The surface that this binder covers on its target, a PerC family transcriptional regulator, has two parts. One is a patch of strands and loops beside the end of a helix, with exposed proline, valine and threonine side chains. The other is a helical face where leucine and isoleucine lie among charged residues, many of them arginines.

The target sequence is: MTKQKRITQADRLVVYVSQHPGITTPEVCDAFNSDSGSTGQQLAVLVQRGVMTRSHNGTHWEYTVVPGSDIPDIELPELGQKADPEVLRMALEEAALIESRGHWLRAATKYSEIMRLAKSSQEIQDISRLRNRCIRNARARRAEAC

The starting design, a helical minibinder of 74 residues, is: SEERRRLIERMNELFSIIRKRISSGNIMEIFNSYREYMKLGMSVEEIVEELSDLIGDGNRELVEEYFRVVEALQ

Predicted starting complex, target first:
């Protein structure tokens, strides 16, 4: 039962930064309505643990979740988990275009990203089916090439 | 540990270079795809080849090194 643990601020930061790669400390603070000193320290700890990576742009640190990190399966209530339906629709169209060009693994990655923004279980199921089709097609092509 | 700390420092150094040479949108897709492709059992070399259009020819060794550091931290 993974849902019994208390959701920490670190968990929320990881999810949010995973959705906004290259985000700066002030941008995180604006999203969370939080203090910059405290937020910066929390982000620095996540970098120290190898969960995030950062670079300095001359003014602020920019953060991204390290690609090998586990991203918590939680929603961020009231922080912009409210995906604009137009954004979701456009993202699905982009994924479909990538898929139509035969770039199946890239399309699968896009569908996975979109599933995290979907609000209903029907949407998630529909997108998951599209992703799985892409994985199957990619595997068939790799087997043929080997 | 001290080796882990050095790897994290190297990871951040490499990311700083990547950030200057590859767009944020491409970095996002590259990193998300790495997670998916590792689940499929692909090697770093295979992953970088699959993503070569996003990475760019001049950045291949840079991104390969970054992913190897990530792998070492696992």
């Amino acid at each position: 039962m993974t849902k019994q643990k208390r959701i920490t601020q670190a968990d929320r930061l990881v999810v949010y930064v995973s959705q906004h790669p290259g985000i700066t400390t002030p941008e995180v603070c604006d999203a969370f309505n939080s203090d910059s000193g405290s937020t910066g320290q929390q982000l620095a700890v996540l970098v120290q643990r190898g969960v995030m990576t950062r670079s300095h742009n001359g003014t602020h640190w920019e953060y991204t979740v390290v690609p090998g990190s586990d991203i918590p399966d939680i929603e961020l209530p009231e922080l912009g988990q409210k995906a604009d339906p137009e954004v979701l629709r456009m993202a699905l169209e982009e994924a479909a275009l990538i898929e139509s060009r035969g770039h199946w693994l890239r399309a699968a990655t896009k569908y996975s990203e979109i599933m995290r923004l979907a609000k209903s279980s029907q949407e998630i199921q529909d997108i998951s089916r599209l992703r799985n089709r892409c994985i199957r097609n990619a595997r068939a092509r790799r087997a043929e090439a080997c | 540990s001290e080796e882990r700390r050095r790897l994290i420092e190297r990871m951040n150094e490499l990311f700083s270079i990547i950030r200057k040479r590859i767009s944020s949108g491409n970095i996002m897709e590259i990193f998300n795809s790495y997670r998916e492709y590792m689940k499929l059992g692909m090697s770093v070399e295979e992953i970088v080849e699959e993503l070569s259009d996003l990475i760019g020819d001049g950045n291949r060794e840079l991104v390969e090194e970054y992913f190897r550091v990530v792998e070492a931290l696992q």

The binder's first helix crosses the target's strands around Thr53 and Thr64, and its fourth helix meets the loop at Val66 and Pro67. Its second helix spans both parts of the site, reaching target Leu105 and Arg106 together with the third. All structures and binding outcomes described here come from computation, not measurement. Each variant is built on the best design so far and compared with it, and its swaps are carried forward only if they improve on that design.

With F31L, affinity for the target will probably decrease. Phe31, in the binder's second helix, rests against target Thr64 and Pro67, whereas the leucine variant cannot be placed reliably on the target. Leucine is also hydrophobic, so the size or flat face of the ring may be what matters.

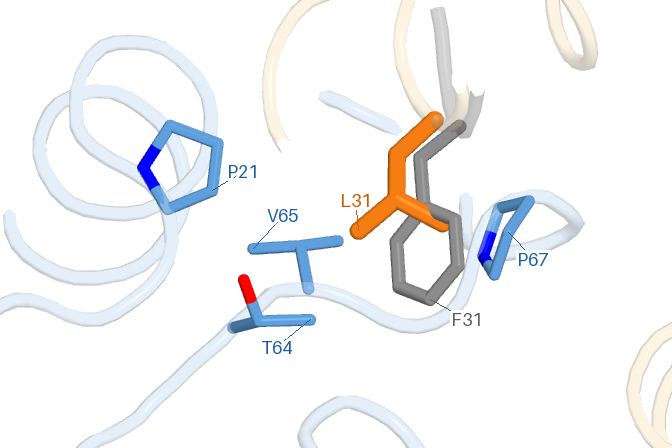
The F31L swap, with the old side chain in gray, the new one in orange, and target Pro21, Thr64, Val65 and Pro67 in blue. Here and below, any dashes link polar atoms that lie close in one sampled model; the text goes by what most predictions agree on, which may be fewer bonds.

For Q74S, predicted binding is lower. The binder's terminal Gln74 lies against target Gly68, and with serine there is no dependable model of the complex. Serine may be too short to reach the loop, although so modest a contact hardly explains the result.

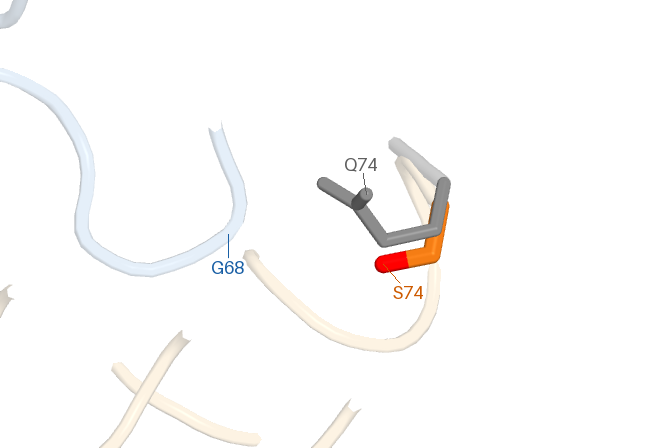
Q74S near target Gly68, with the variant laid onto the earlier design's pose.

The E29W+R35M variant, set against the starting design, is expected to be a weaker binder. In the binder's second helix, Glu29 forms salt bridges with target Arg106 and Lys110, while Arg35 hydrogen bonds to the backbone of target Ser69 and touches Ile71. Both charges give way to hydrophobic side chains, and no clear binding arrangement emerges. The effects of the two swaps cannot be separated.

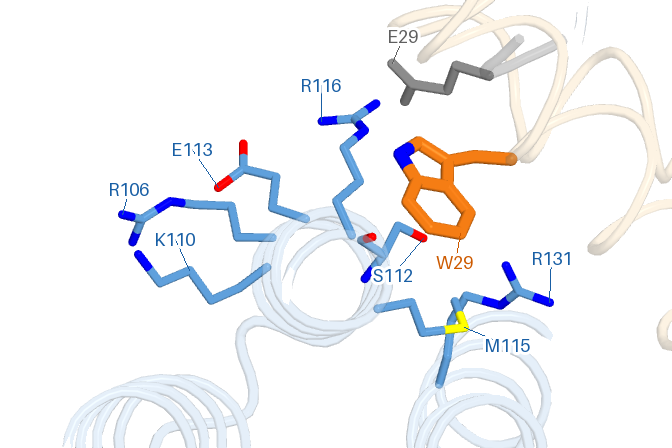
E29W, with target residues including Arg106, Lys110 and Glu113.

With M42I, the modelled affinity falls. Met42, in the loop after the binder's second helix, contacts target Leu105; the isoleucine variant's position on the target is uncertain. A flexible, unbranched methionine may reach this leucine more easily than a side chain that branches near the backbone.

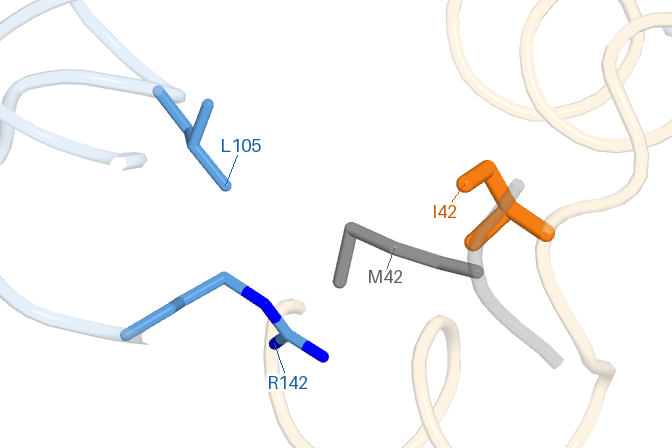
M42I with target Leu105 and Arg142, the variant superimposed on the earlier design's pose.

The binder carrying Y66F is predicted to outperform the starting design, and the swap is kept. Either ring, projecting from the fourth helix, sits against target Pro67. Elsewhere, binder Met11 gains contact with target Gly50 and binder Arg35 bonds to the Pro67 backbone, while binder Asn12 loses its bond to the target's Arg54 backbone and binder Val70 leaves Pro67. Removing the hydroxyl plausibly suits these nonpolar surroundings while preserving the ring.

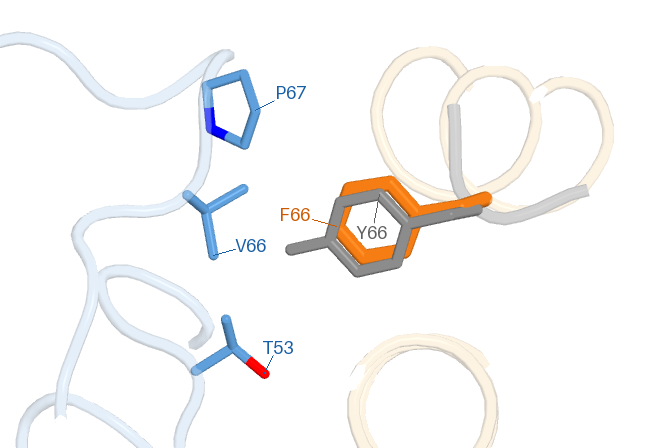
Y66F beside target Thr53, Val66 and Pro67.

If F66W follows, affinity is likely to decrease. Binder Phe66 covers target Pro67, but tryptophan yields no convincing complex. Taken with the tyrosine result, this suggests a site suited to a plain phenyl ring, with little tolerance for added bulk or polarity.

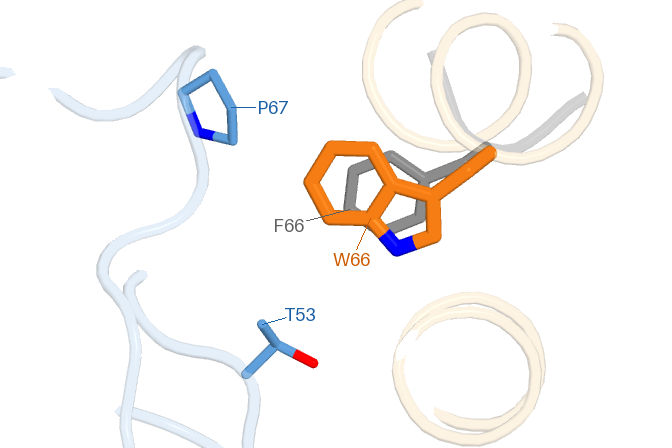
F66W with target Thr53 and Pro67.

For N32K, computed binding is lower than for the best design so far. Asn32, in the binder's second helix, hydrogen bonds to target Glu113. Lysine could in principle pair with that glutamate, yet the variant finds no well-defined placement. Its length, or its charge on an arginine-rich face, may be responsible.

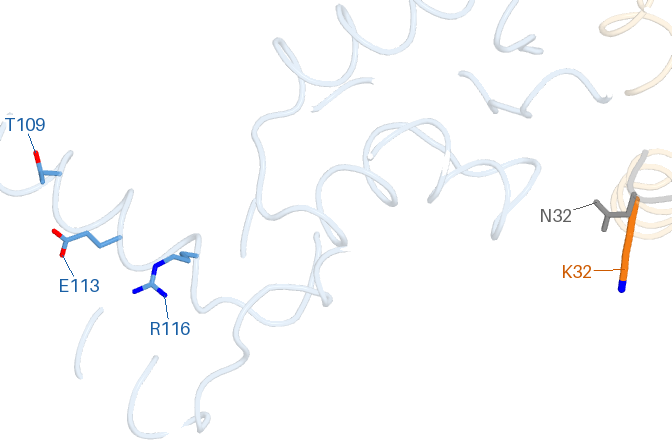
N32K with target Thr109, Glu113 and Arg116.

The R35L variant is predicted to be a weaker binder. At this stage binder Arg35 hydrogen bonds to the backbone of target Val65 and Pro67 and lies along Pro67 and Ile71. A leucine side chain cannot donate such bonds, and the complex is no longer modelled with confidence. Hydrophobic contact alone seems insufficient here, consistent with the earlier variant containing R35M.

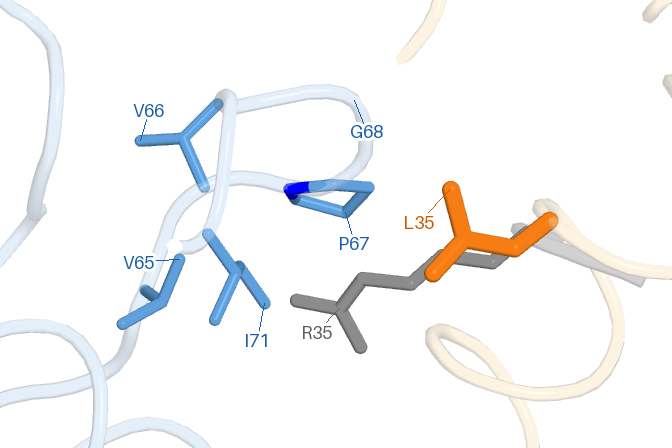
R35L alongside target Val65, Val66, Pro67, Gly68 and Ile71.

With M11A, the expected affinity falls. Met11 extends from the binder's first helix to target Gly50 and Val66, and the alanine variant has no reliable bound structure. A methyl group probably leaves that space unfilled.

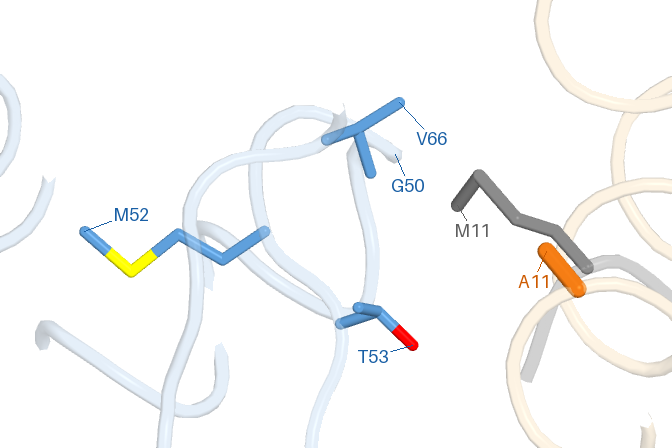
M11A with target Gly50, Met52, Thr53 and Val66.

Carrying I8V+E29Y, the binder underperforms the best design so far in predicted binding. In its first helix, Ile8 touches target Arg49 and Gly50, whereas the smaller Val8 meets Gln48. Binder Tyr29 only grazes target Thr109, in place of the salt bridges to Arg106 and Lys110. Binder Asn12 regains its bond to the target's Arg54 backbone, but binder Met42 parts from target Leu105. Either swap could account for the decline.

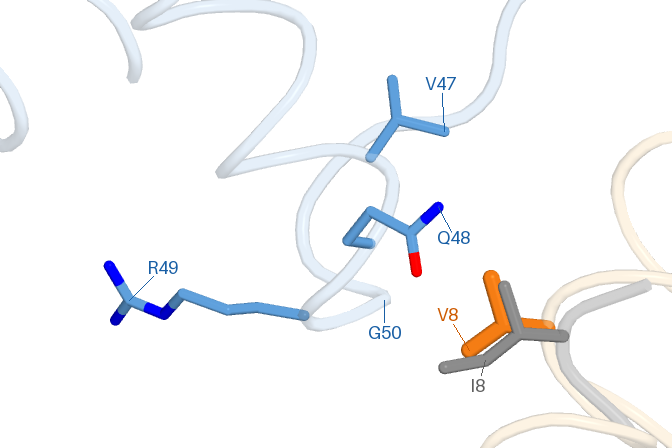
I8V next to target Val47, Gln48, Arg49 and Gly50.

With M28W, affinity will probably increase by a large margin, and the swap joins Y66F. Met28, in the binder's second helix, contacts only target Pro21. Tryptophan keeps that contact and extends over Gly22 and Thr64. Its broad, rigid ring appears to bridge loop and strand, covering surface that small target residues leave accessible.

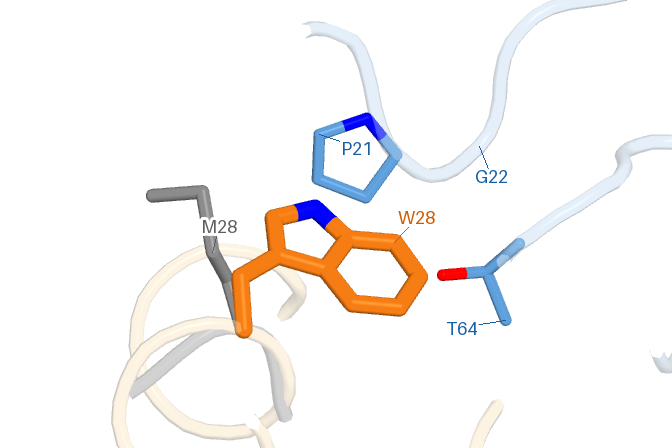
M28W with target Pro21, Gly22 and Thr64.

For F15M, modelled binding is lower. Phe15, in the binder's first helix, spreads over target Thr53, Arg54, Ser55 and Thr64, while methionine retains only Thr53. These strands, too, seem better covered by a ring than by a narrow chain.

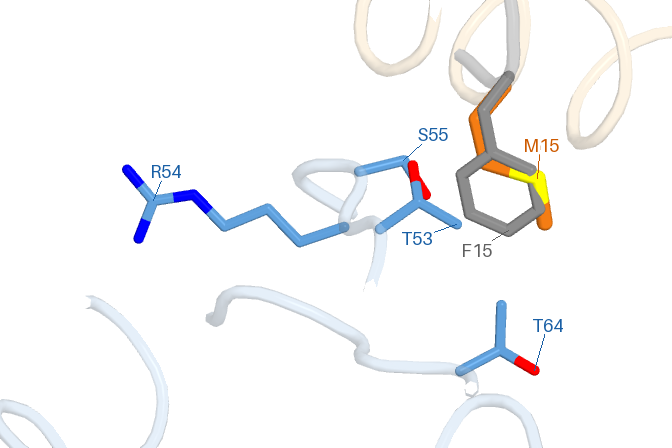
F15M with target Thr53, Arg54, Ser55 and Thr64.

The S33K variant, set against the best design so far, is predicted to be a roughly equivalent binder and is not retained. Ser33, in the binder's second helix, hydrogen bonds to target Thr109, whereas lysine finds no lasting partner. The links from binder Glu29 to target Arg106 and from binder Asn32 to target Glu113 also disappear. That these losses cost so little suggests that some polar contacts on this face are dispensable.

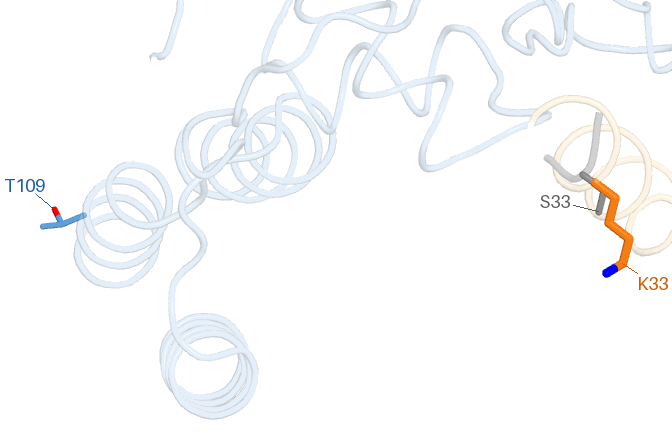
S33K with target Thr109.

With E29R, the computed affinity falls. Binder Glu29 pairs with target Arg106 and Lys110, but arginine makes no persistent contact. Binder Phe15 also loses target Thr64, and binder Asn32 its bond to target Glu113. A likely cause is that reversing the charge turns attraction to this basic patch into repulsion.

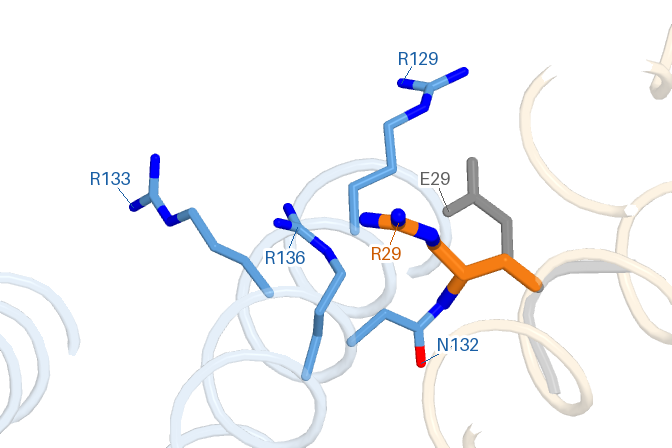
E29R with target Arg129, Asn132, Arg133 and Arg136, the old binder laid onto the new pose.

The binder carrying N12H is expected to outperform the best design so far, and this swap is carried forward. Asn12, in the first helix, hydrogen bonds to target Thr53. Histidine preserves that bond, adds one to the backbone of target Val47, and rests against both residues. Binder Arg19 gains a bond to target Ser55 as binder Phe15 leaves it, and binder Arg4 and Arg35 lose bonds to the target backbone at Arg49 and Pro67, respectively. A ring that both packs and hydrogen bonds apparently outweighs those losses.

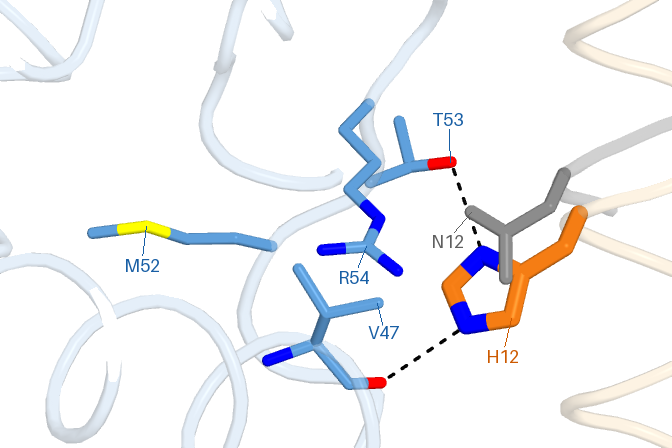
N12H among target Val47, Met52, Thr53 and Arg54.

With F15Y+R60E, affinity is likely to increase, and both swaps are kept. Binder Tyr15 covers target Thr53, Arg54 and Thr64 just as phenylalanine does, and position 60, in the binder's fourth helix, has no stable target contact before or after. The bond from binder Arg19 to target Ser55 is lost. The contacts do not explain the gain, and neither swap can be credited alone.

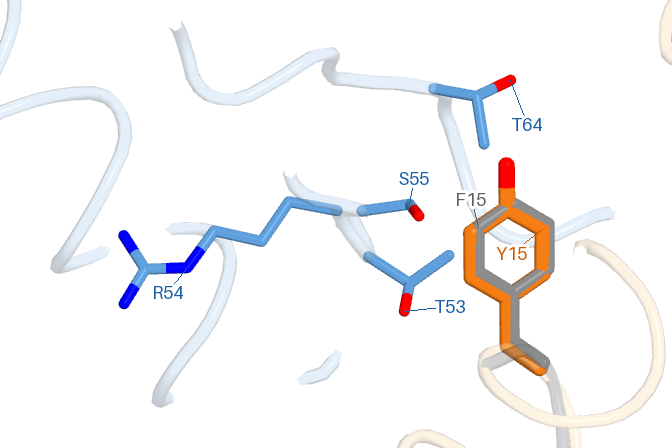
F15Y with target Thr53, Arg54, Ser55 and Thr64.

For E29Y alone, predicted binding is lower. Binder Glu29 here forms a salt bridge with target Arg106. Tyrosine instead lies against target Thr109 and Lys110 and hydrogen bonds to the lysine, while binder Glu50 gains a backbone hydrogen bond with Arg106. The new contacts seemingly do not compensate for the missing negative charge, a reading that fits every replacement tried at position 29.

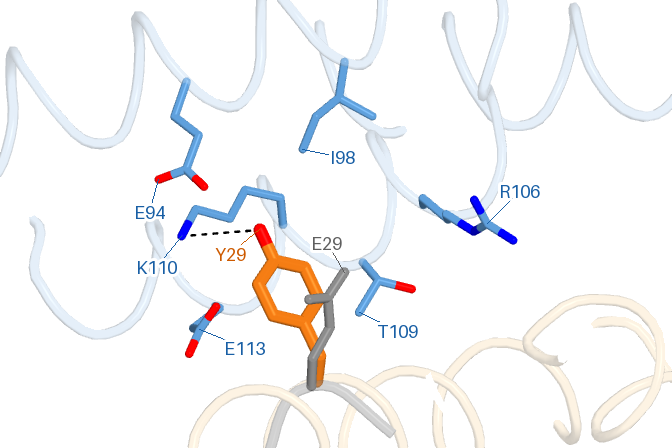
E29Y with target residues including Arg106, Thr109, Lys110 and Glu113.

The best design overall carries N12H+F15Y+M28W+R60E+Y66F. Its interface is modelled with confidence, and it is predicted to bind far better than the starting design.

Its sequence is: SEERRRLIERMHELYSIIRKRISSGNIWEIFNSYREYMKLGMSVEEIVEELSDLIGDGNEELVEEFFRVVEALQ

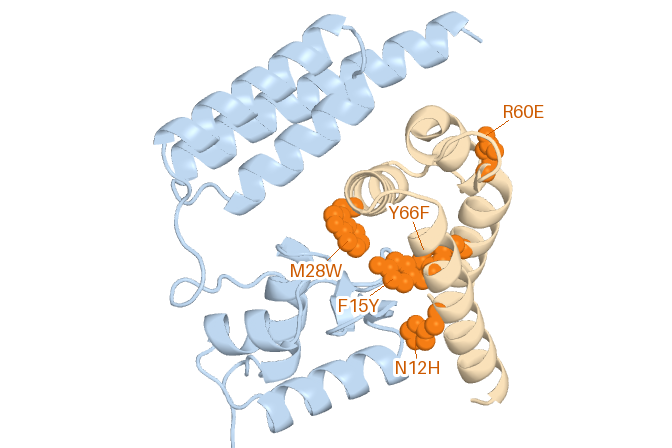
The whole final complex, with the target in pale blue, the binder in pale orange and the side chains that differ from the start as orange spheres.

Against this target, the predictions favor rings over the strands and loops. The largest gain comes from tryptophan at binder position 28, spanning target Pro21, Gly22 and Thr64. They also favor histidine at 12 against target Val47 and Thr53, an aromatic residue at 15 across the strands, and phenylalanines at 31 and 66 around target Pro67. Binder Met11, Gln74 and the backbone-bonding Arg35 are best retained. On the helical face, the preference is for glutamate at 29 near target Arg106 and methionine at 42 against target Leu105, while position 33 tolerates lysine. The predictions disfavor replacing the interface rings with aliphatic chains, enlarging Phe66, shortening the side chains at 11 or 74, placing lysine at 32, and removing the charge at 29 or 35.